A nanobody against ribosomal protein bL17

A lone proline, set in a helical stretch crowded with glutamates and aspartates, marked the site on our target, large ribosomal subunit protein bL17 from Rubrobacter xylanophilus. Every structure here was predicted, and every outcome was computed rather than measured.

The target sequence was: MRHAKRGRKLGRDAAHRNLMLGTMAGQLITHGRIKTTEAKAKELRGVVDRLINIAKRDDLHARRQAVKVLKDKRVVRHLFEEVAPDLDDRTSGYTRILKLGPRQGDGAEQVYLELVNHRVE

The starting nanobody was: QVQLVESGGGMVQPGGSLRLSCAASGFTFGRHWMSWVRRAPGKGPEWVSYIKSYSGETLYADSVKGRFTISRDNAKNTLYLQMNSLKPEDTALYYCARIRRRTREPKYWGQGTQVTVSS

Predicted structure:
Amino acid sequence: MRHAKRGRKLGRDAAHRNLMLGTMAGQLITHGRIKTTEAKAKELRGVVDRLINIAKRDDLHARRQAVKVLKDKRVVRHLFEEVAPDLDDRTSGYTRILKLGPRQGDGAEQVYLELVNHRVE
Amino acid sequence: QVQLVESGGGMVQPGGSLRLSCAASGFTFGRHWMSWVRRAPGKGPEWVSYIKSYSGETLYADSVKGRFTISRDNAKNTLYLQMNSLKPEDTALYYCARIRRRTREPKYWGQGTQVTVSS
């Protein structure tokens, strides 16, 4: 019973978390930087790395894959046409984490997670 | 690995025309903003024009507006500069550049092709 309850909760929790991560990835792609907890930033980094690797090729299949994660076609267009080309010369290391210190309340480490091409070079 | 090779330069009389070409390799050409930059004798680099990826939107320096046309052929991985109504002050070494979208600064450029406009 406990394993069955946990299984269903994990399924709903996983779906909810995937949706949250997709939304956060969209914000990062759109704005170049977001503020979040360090734990979320590390998890989000994996999602964003996958999206950027998908966007290394610009075809209908790749765009459809990105839509499944980002949901918003305008964000997907921005990923493919604006963000990914600037990162074309990289195979990894698309984001950086800038620590901001613990937040009030639970003390979670706050960070900026940003695309490495966010700043002007 | 990124390579840009300019060609099409030469000597031409004032009022004449030239078409510069730039062969690109080592990257996905159609996804990058491209630019022409020139360097006249004794002067620093001067931006001439750029062309965006996808939209194809173009922008020109005031000194060449109306006389020069930048274009690209993504199927041939080639950037062009059609130069009409050439003036002696257009004499320069012309470079093809792949530029950063946000800053428009060149990241890669070639060896250049010489354009000389004189009587």
């Amino acid at each position: 019973m406990r394993h069955a309850k946990r299984g269903r909760k994990l399924g709903r929790d996983a779906a909810h978390r995937n949706l949250m991560l997709g939304t956060m990835a969209g914000q990062l792609i759109t704005h170049g930087r977001i503020k979040t907890t360090e734990a979320k930033a590390k998890e989000l980094r994996g999602v964003v790395d996958r999206l950027i690797n998908i966007a290394k090729r610009d075809d209908l299949h790749a765009r459809r894959q990105a839509v499944k994660v980002l949901k918003d076609k305008r964000v997907v267009r921005h990923l493919f046409e604006e963000v990914a080309p600037d990162l074309d010369d990289r195979t990894s290391g698309y984001t950086r984490i800038l620590k901001l210190g613990p937040r009030q309340g639970d003390g979670a480490e706050q960070v900026y997670l940003e695309l490495v091409n966010h700043r002007v070079e | 690995q990124v390579q840009l090779v300019e060609s099409g330069g030469g000597m031409v009389q004032p009022g004449g025309s030239l078409r510069l070409s730039c062969a690109a390799s080592g990257f996905t050409f159609g996804r990058h903003w491209m630019s022409w930059v020139r360097r006249a004798p004794g002067k620093g680099p001067e931006w001439v024009s750029y062309i965006k990826s996808y939209s194809g939107e173009t922008l020109y320096a005031d000194s060449v507006k109306g006389r020069f046309t930048i274009s690209r052929d993504n199927a041939k991985n080639t950037l062009y500069l059609q130069m009409n109504s050439l003036k002696p002050e257009d004499t320069a070494l012309y470079y093809c550049a792949r530029i950063r979208r946000r800053t428009r600064e060149p990241k890669y450029w070639g060896q250049g092709t010489q354009v000389t406009v004189s009587s």

Numbering ran sequentially along each chain, not by an antibody scheme. Every mutation was made in the nanobody, on the best design so far, which we will call the template.

The first mutant, Arg31→Phe in CDR1, ranked far worse. The arginine had hydrogen-bonded to the target backbone at Ala55, Lys56 and Phe80 while resting against that proline, Pro85. A phenyl ring cannot donate such bonds, and the mutant had no reliable placement.

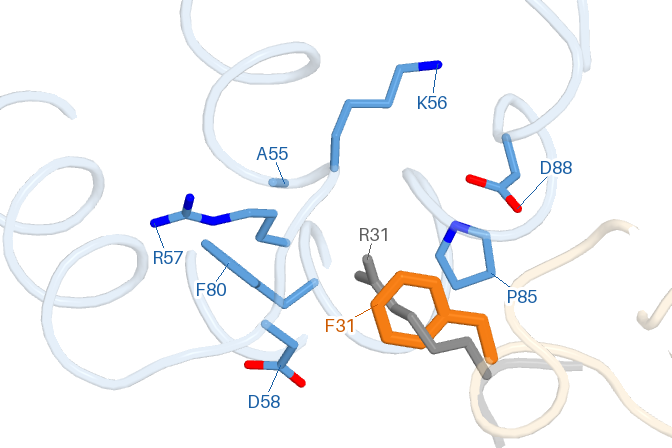
Arg31→Phe is overlaid on the template's pose, with the old side chain gray, the new one orange, and target residues including Ala55, Lys56 and Phe80 blue. Only one of the repeated predictions is pictured each time, with dashes for its possible hydrogen bonds; the text goes by what most predictions agree on, which may be fewer bonds.

Arg100→Lys, in CDR3, was computed to be unfavorable. The pose became uncertain, although the charge was kept and the arginine had made no lasting contact. The contacts did not explain this result.

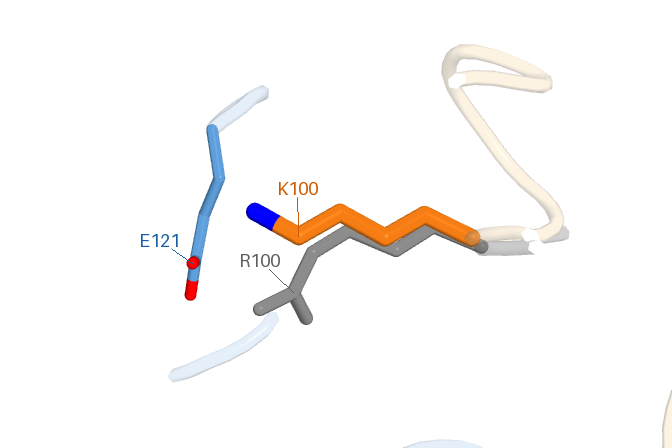
Arg100→Lys is overlaid on the template's pose near target Glu121.

Pairing Arg100→Tyr with Glu105→His left the ranking about level, and neither was kept. Neither original CDR3 residue had steadily engaged the target; the tyrosine only grazed target Asp86, and the histidine stayed clear.

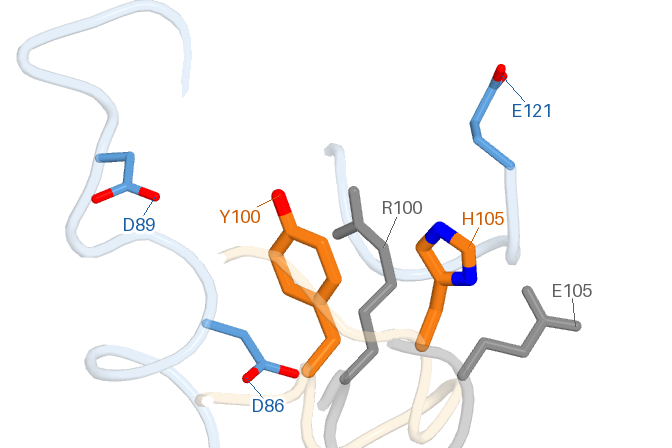
Arg100→Tyr and Glu105→His appear with target Asp86, Asp89 and Glu121.

With Tyr54→Asn in CDR2 and Arg102→Asn in CDR3, the modelled interface deteriorated sharply. The tyrosine had hydrogen-bonded to target Asp58 and leaned on Glu81, while the arginine lay against target His118. No dependable pose remained, perhaps because asparagine lacked the reach at one or both positions.

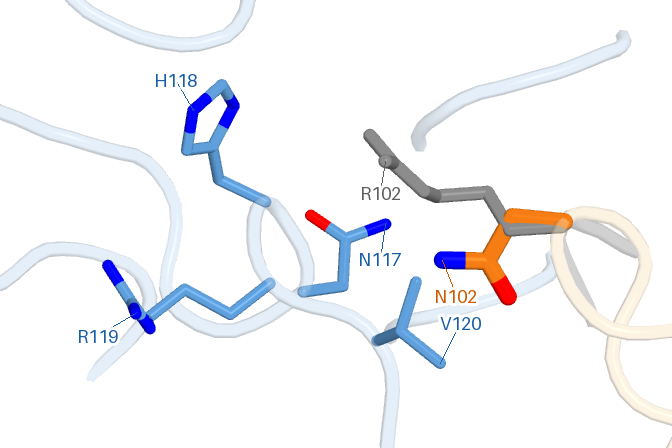
Arg102→Asn is overlaid on the template's pose near target Asn117 and His118.

The mutant carrying Arg31→His and Lys107→Ser ranked worse. It replaced both the backbone-binding arginine and a CDR3 lysine that had formed a salt bridge with target Asp89. The complex was no longer predicted with confidence, and either loss could have been responsible.

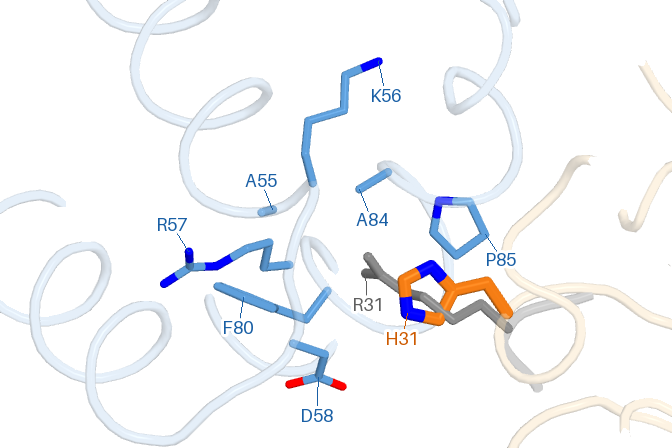
Arg31→His is overlaid on the template's pose near target Ala55, Lys56 and Phe80.

Arg100→Tyr alone made no appreciable difference, so the template stood. The ring again brushed target Asp86, and a new hydrogen bond to that aspartate from the backbone of binder Arg101 brought no evident benefit.

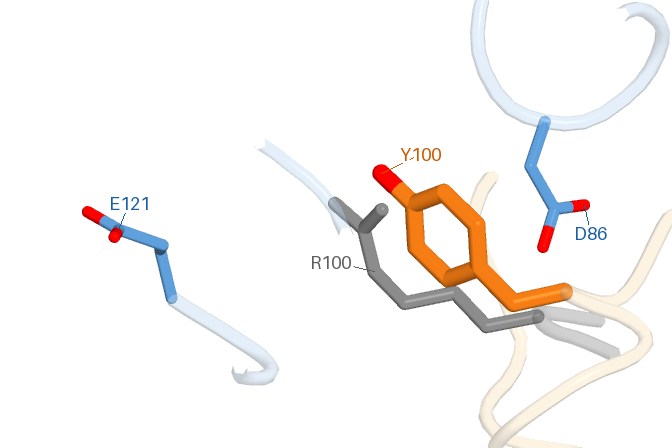
Arg100→Tyr appears with target Asp86 and Glu121.

Next door in CDR3, Arg101→Tyr ranked better and became the template. The arginine had lain against target Glu82 and Asp86, forming a salt bridge with the glutamate. The tyrosine touched both, added target Val83 and His78, and hydrogen-bonded to the histidine. Binder Arg98 also moved its salt bridge from target Asp89 to Asp88. Broader packing may have outweighed the lost charge pair.

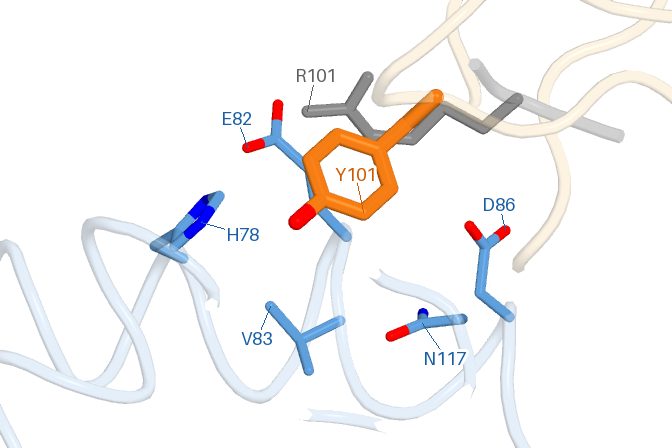
Arg101→Tyr appears with target His78, Glu82, Val83 and Asp86.

With Arg100→Thr and Tyr101→Ser, the modelled interface improved, and both were carried forward. The threonine settled against target Asp86, which the arginine had only skimmed. The serine gave up target His78 and Val83, but hydrogen-bonded to the backbone of Glu82 and, through its own side chain and backbone, to Asp86. The backbone of binder Arg102 bonded to that aspartate too, and binder Arg98 returned to target Asp89. Smaller side chains plausibly let the loop lie closer, though their effects were not separated.

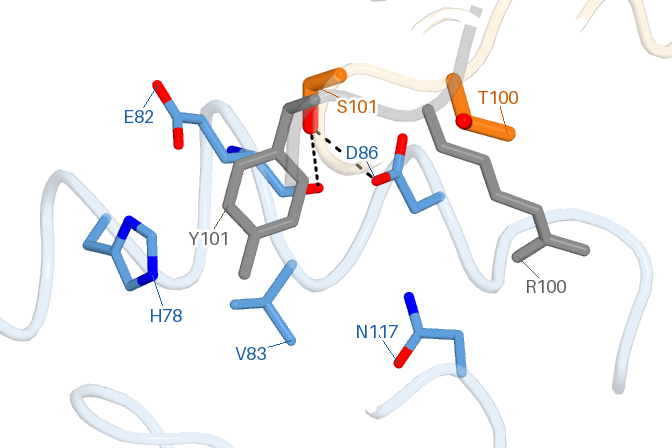
Arg100→Thr and Tyr101→Ser appear with target His78, Glu82 and Asp86.

Thr100→Tyr together with Arg102→Val was computed to be favorable and gave the next template. The tyrosine kept the contact with target Asp86 and extended to Val120, a loop residue that binder Thr103 and Glu105 now touched as well. Position 102 lost its packing against target Asn117 but retained its backbone bond to Asp86. Binder Arg98 switched to target Asp88, and binder Tyr108 let go of target Asp89. The pair's gain may have come from covering the nonpolar target valine.

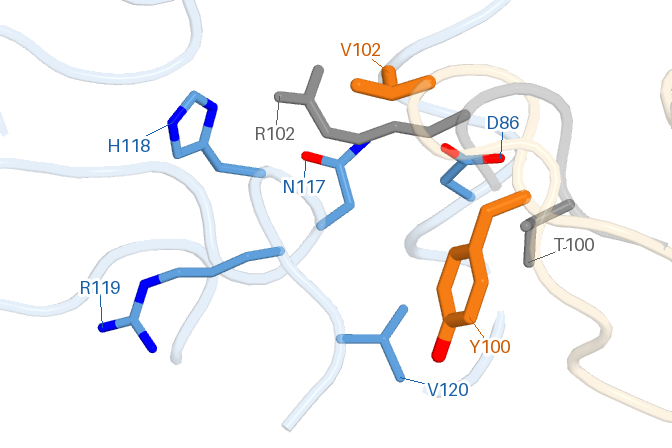
Thr100→Tyr and Arg102→Val appear with target Asp86, Asn117 and Val120.

Back in CDR1, Arg31→Lys ranked worse. The bonds to the target backbone disappeared, leaving only glancing contact with target Lys56, Asp58, Glu81 and Pro85. Positive charge alone was apparently insufficient: arginine's flat guanidinium group spreads its hydrogen-bond donors more widely than lysine's amine.

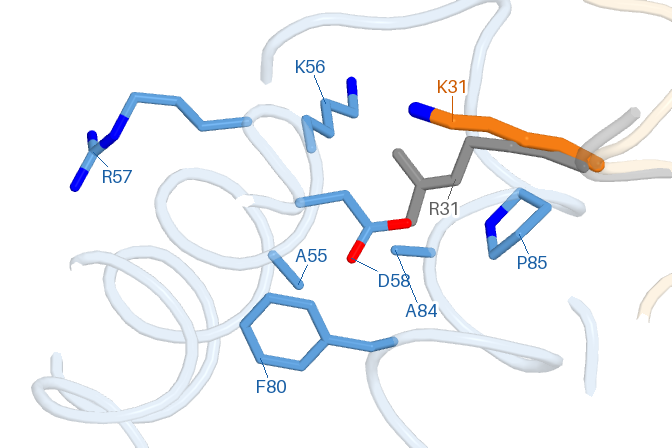
Arg31→Lys appears with target Ala55, Lys56, Phe80 and Pro85.

Combining Arg31→Tyr with Tyr54→Lys was computed to be strongly unfavorable. The side chains that had bonded to the target backbone and to target Asp58 were replaced at once, and no trustworthy pose emerged to show which mattered more.

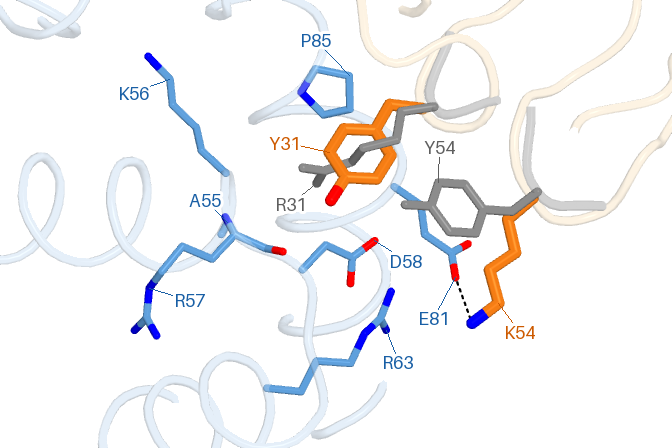
Arg31→Tyr and Tyr54→Lys appear with target Lys56, Asp58 and Glu81.

Under Arg31→Lys and His32→Asn, the modelled interface deteriorated greatly. The lysine still rested on target Pro85 but lacked the backbone bonds. The histidine had packed against target Pro85 and Asp88 and hydrogen-bonded to the latter, whereas asparagine scarcely reached either. The fall exceeded that for lysine alone, suggesting that the histidine contributed in its own right.

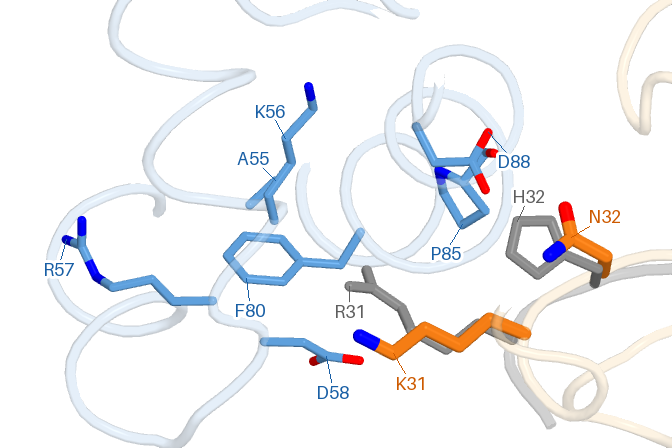
Arg31→Lys and His32→Asn appear with target Lys56, Pro85 and Asp88.

In CDR3, Val102→Ile with Thr103→Leu ranked far worse. The valine's backbone had bonded to target Asp86, and the threonine had touched target Val120. The bulkier pair may have crowded this stretch, but the mutant's placement was too uncertain to tell.

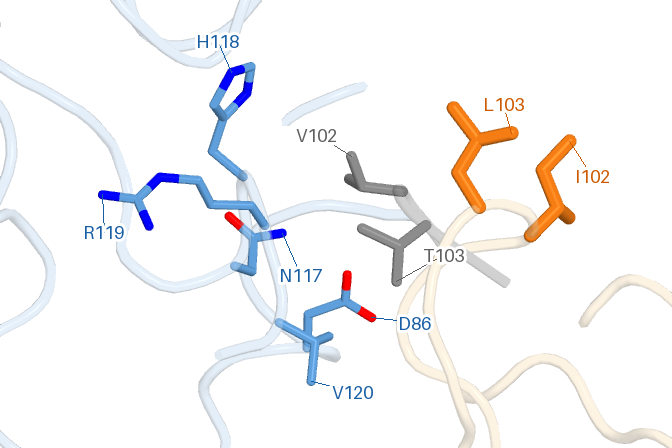
Val102→Ile and Thr103→Leu are overlaid on the template's pose near target Asp86 and Val120.

Arg31→Phe with Ser101→Arg was computed to be highly unfavorable. It removed both the CDR1 arginine and the serine that had bonded to target Glu82 and Asp86, and left no reliable pose. Phenylalanine alone had been very costly earlier, so we cannot infer much about position 101.

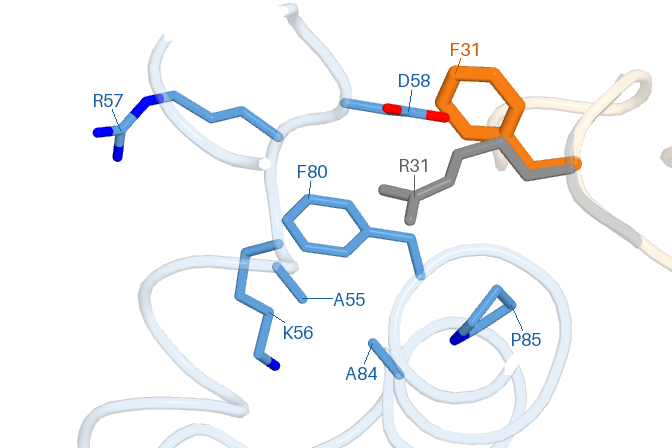
Arg31→Phe is overlaid on the template's pose near target Ala55, Phe80 and Pro85.

The mutant with Tyr54→Arg and Arg98→Leu ranked much worse. The new arginine formed a salt bridge with target Asp58 and still touched Glu81, but sat near the like charge of target Arg63. In CDR3, leucine lost the salt bridge to target Asp88, as did binder Lys107. Binder Arg31 also traded target Pro85 for Asp58. Repulsion and lost charge pairing were both plausible causes.

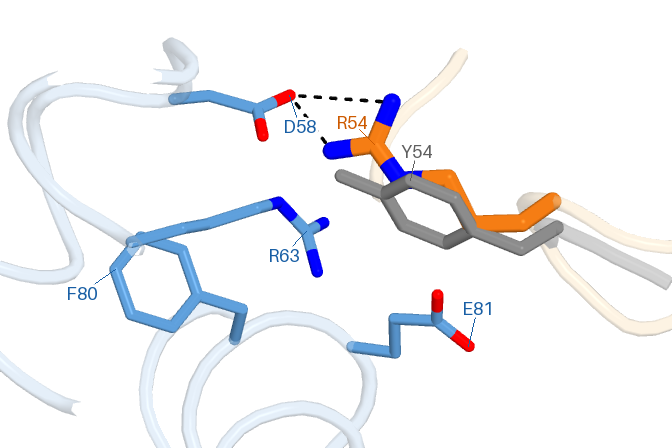
Tyr54→Arg appears with target Asp58, Arg63 and Glu81.

Tyr100→Asn made the modelled interface deteriorate steeply. Asparagine kept the contact with target Asp86 but not Val120, and binder Lys107 lost its bridge to target Asp88; new contacts elsewhere, with target Arg119 and Asp89, did not compensate. Recall that tyrosine here had been neutral in the starting loop. Its value probably depended on surroundings that let it reach the target valine.

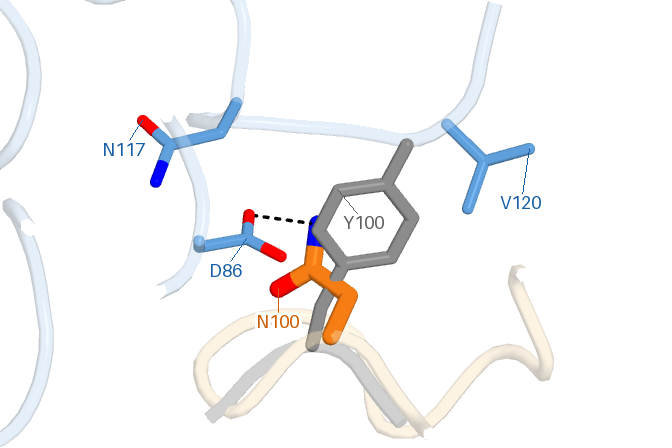
Tyr100→Asn appears with target Asp86, Asn117 and Val120.

Tyr100→Arg plus Ser101→Asn was computed to be unfavorable. The arginine lost target Val120 and hardly met Asp86. The asparagine kept its backbone bond to target Asp86 but not the side-chain one, and bonded to the target backbone at Glu81 instead of Glu82. Either change could have loosened the fit.

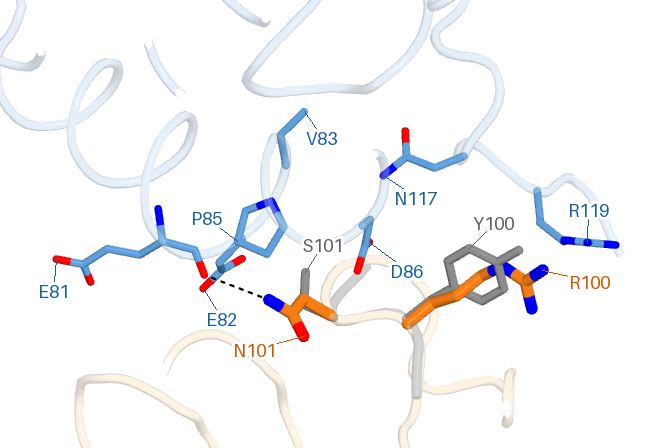
Tyr100→Arg and Ser101→Asn appear with target Glu81, Glu82 and Asp86.

In CDR2, Tyr54→Trp ranked worse. The larger ring lay against target Arg77 and Glu81 and hydrogen-bonded to Glu81 rather than Asp58, which paired with binder Arg31 instead. Tyrosine's size and hydroxyl position seemed the better match.

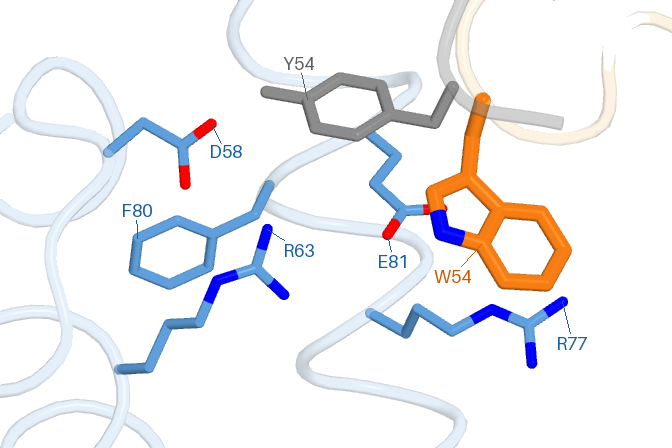
Tyr54→Trp appears with target Asp58, Arg77 and Glu81.

The neighboring mutation Ser53→Lys was computed to be very unfavorable. The serine had only brushed target Glu81, yet with lysine the nanobody could not be placed convincingly. So faint a contact did not explain the drop, though a long side chain may have lacked room.

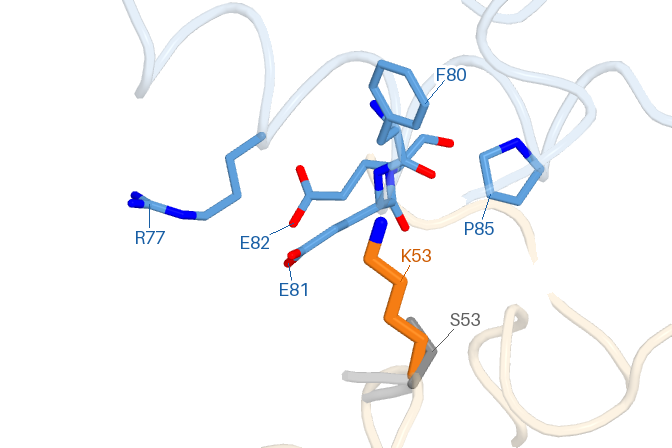
Ser53→Lys is overlaid on the template's pose near target Arg77, Glu81 and Glu82.

The best design overall was therefore the template carrying Arg100→Tyr, Arg101→Ser and Arg102→Val relative to the start. It ranked far better than the starting nanobody, and its interface was predicted with confidence.

Its sequence was: QVQLVESGGGMVQPGGSLRLSCAASGFTFGRHWMSWVRRAPGKGPEWVSYIKSYSGETLYADSVKGRFTISRDNAKNTLYLQMNSLKPEDTALYYCARIYSVTREPKYWGQGTQVTVSS

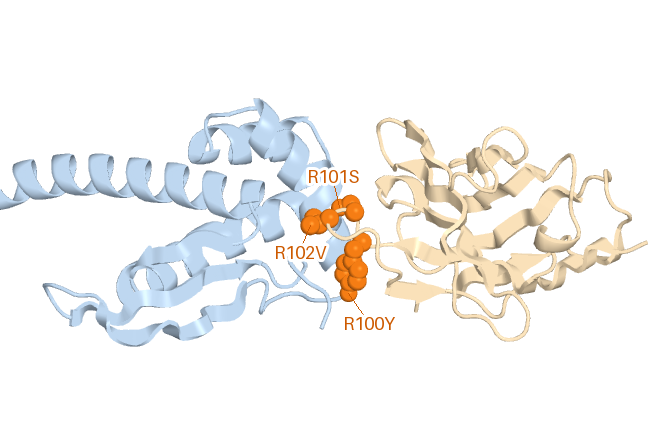
The whole final complex shows the target in pale blue and the binder in pale orange, with side chains that differ from the start as orange spheres.

So what did this target want? In CDR1, the predictions favored arginine at 31, bonding to the target backbone beside Pro85, and histidine at 32 against target Asp88. In CDR2, they favored a small serine at 53 and a tyrosine at 54 reaching target Asp58. In CDR3, they favored tyrosine at 100 against target Val120, followed by compact serine, valine and threonine, with the loop's backbone bonding to target Asp86. Binder Arg98 and Lys107 supplied countercharges for target Asp88 and Asp89, although neither was varied alone.

The predictions argued against replacing binder Arg31, even with lysine, against shrinking Tyr100 in the final loop, and against enlarging positions 102 and 103 together. Nor did they reward positive charge indiscriminately. Acidic as the site was, the preferred design had exchanged a run of arginines for close packing and well-placed hydrogen bonds.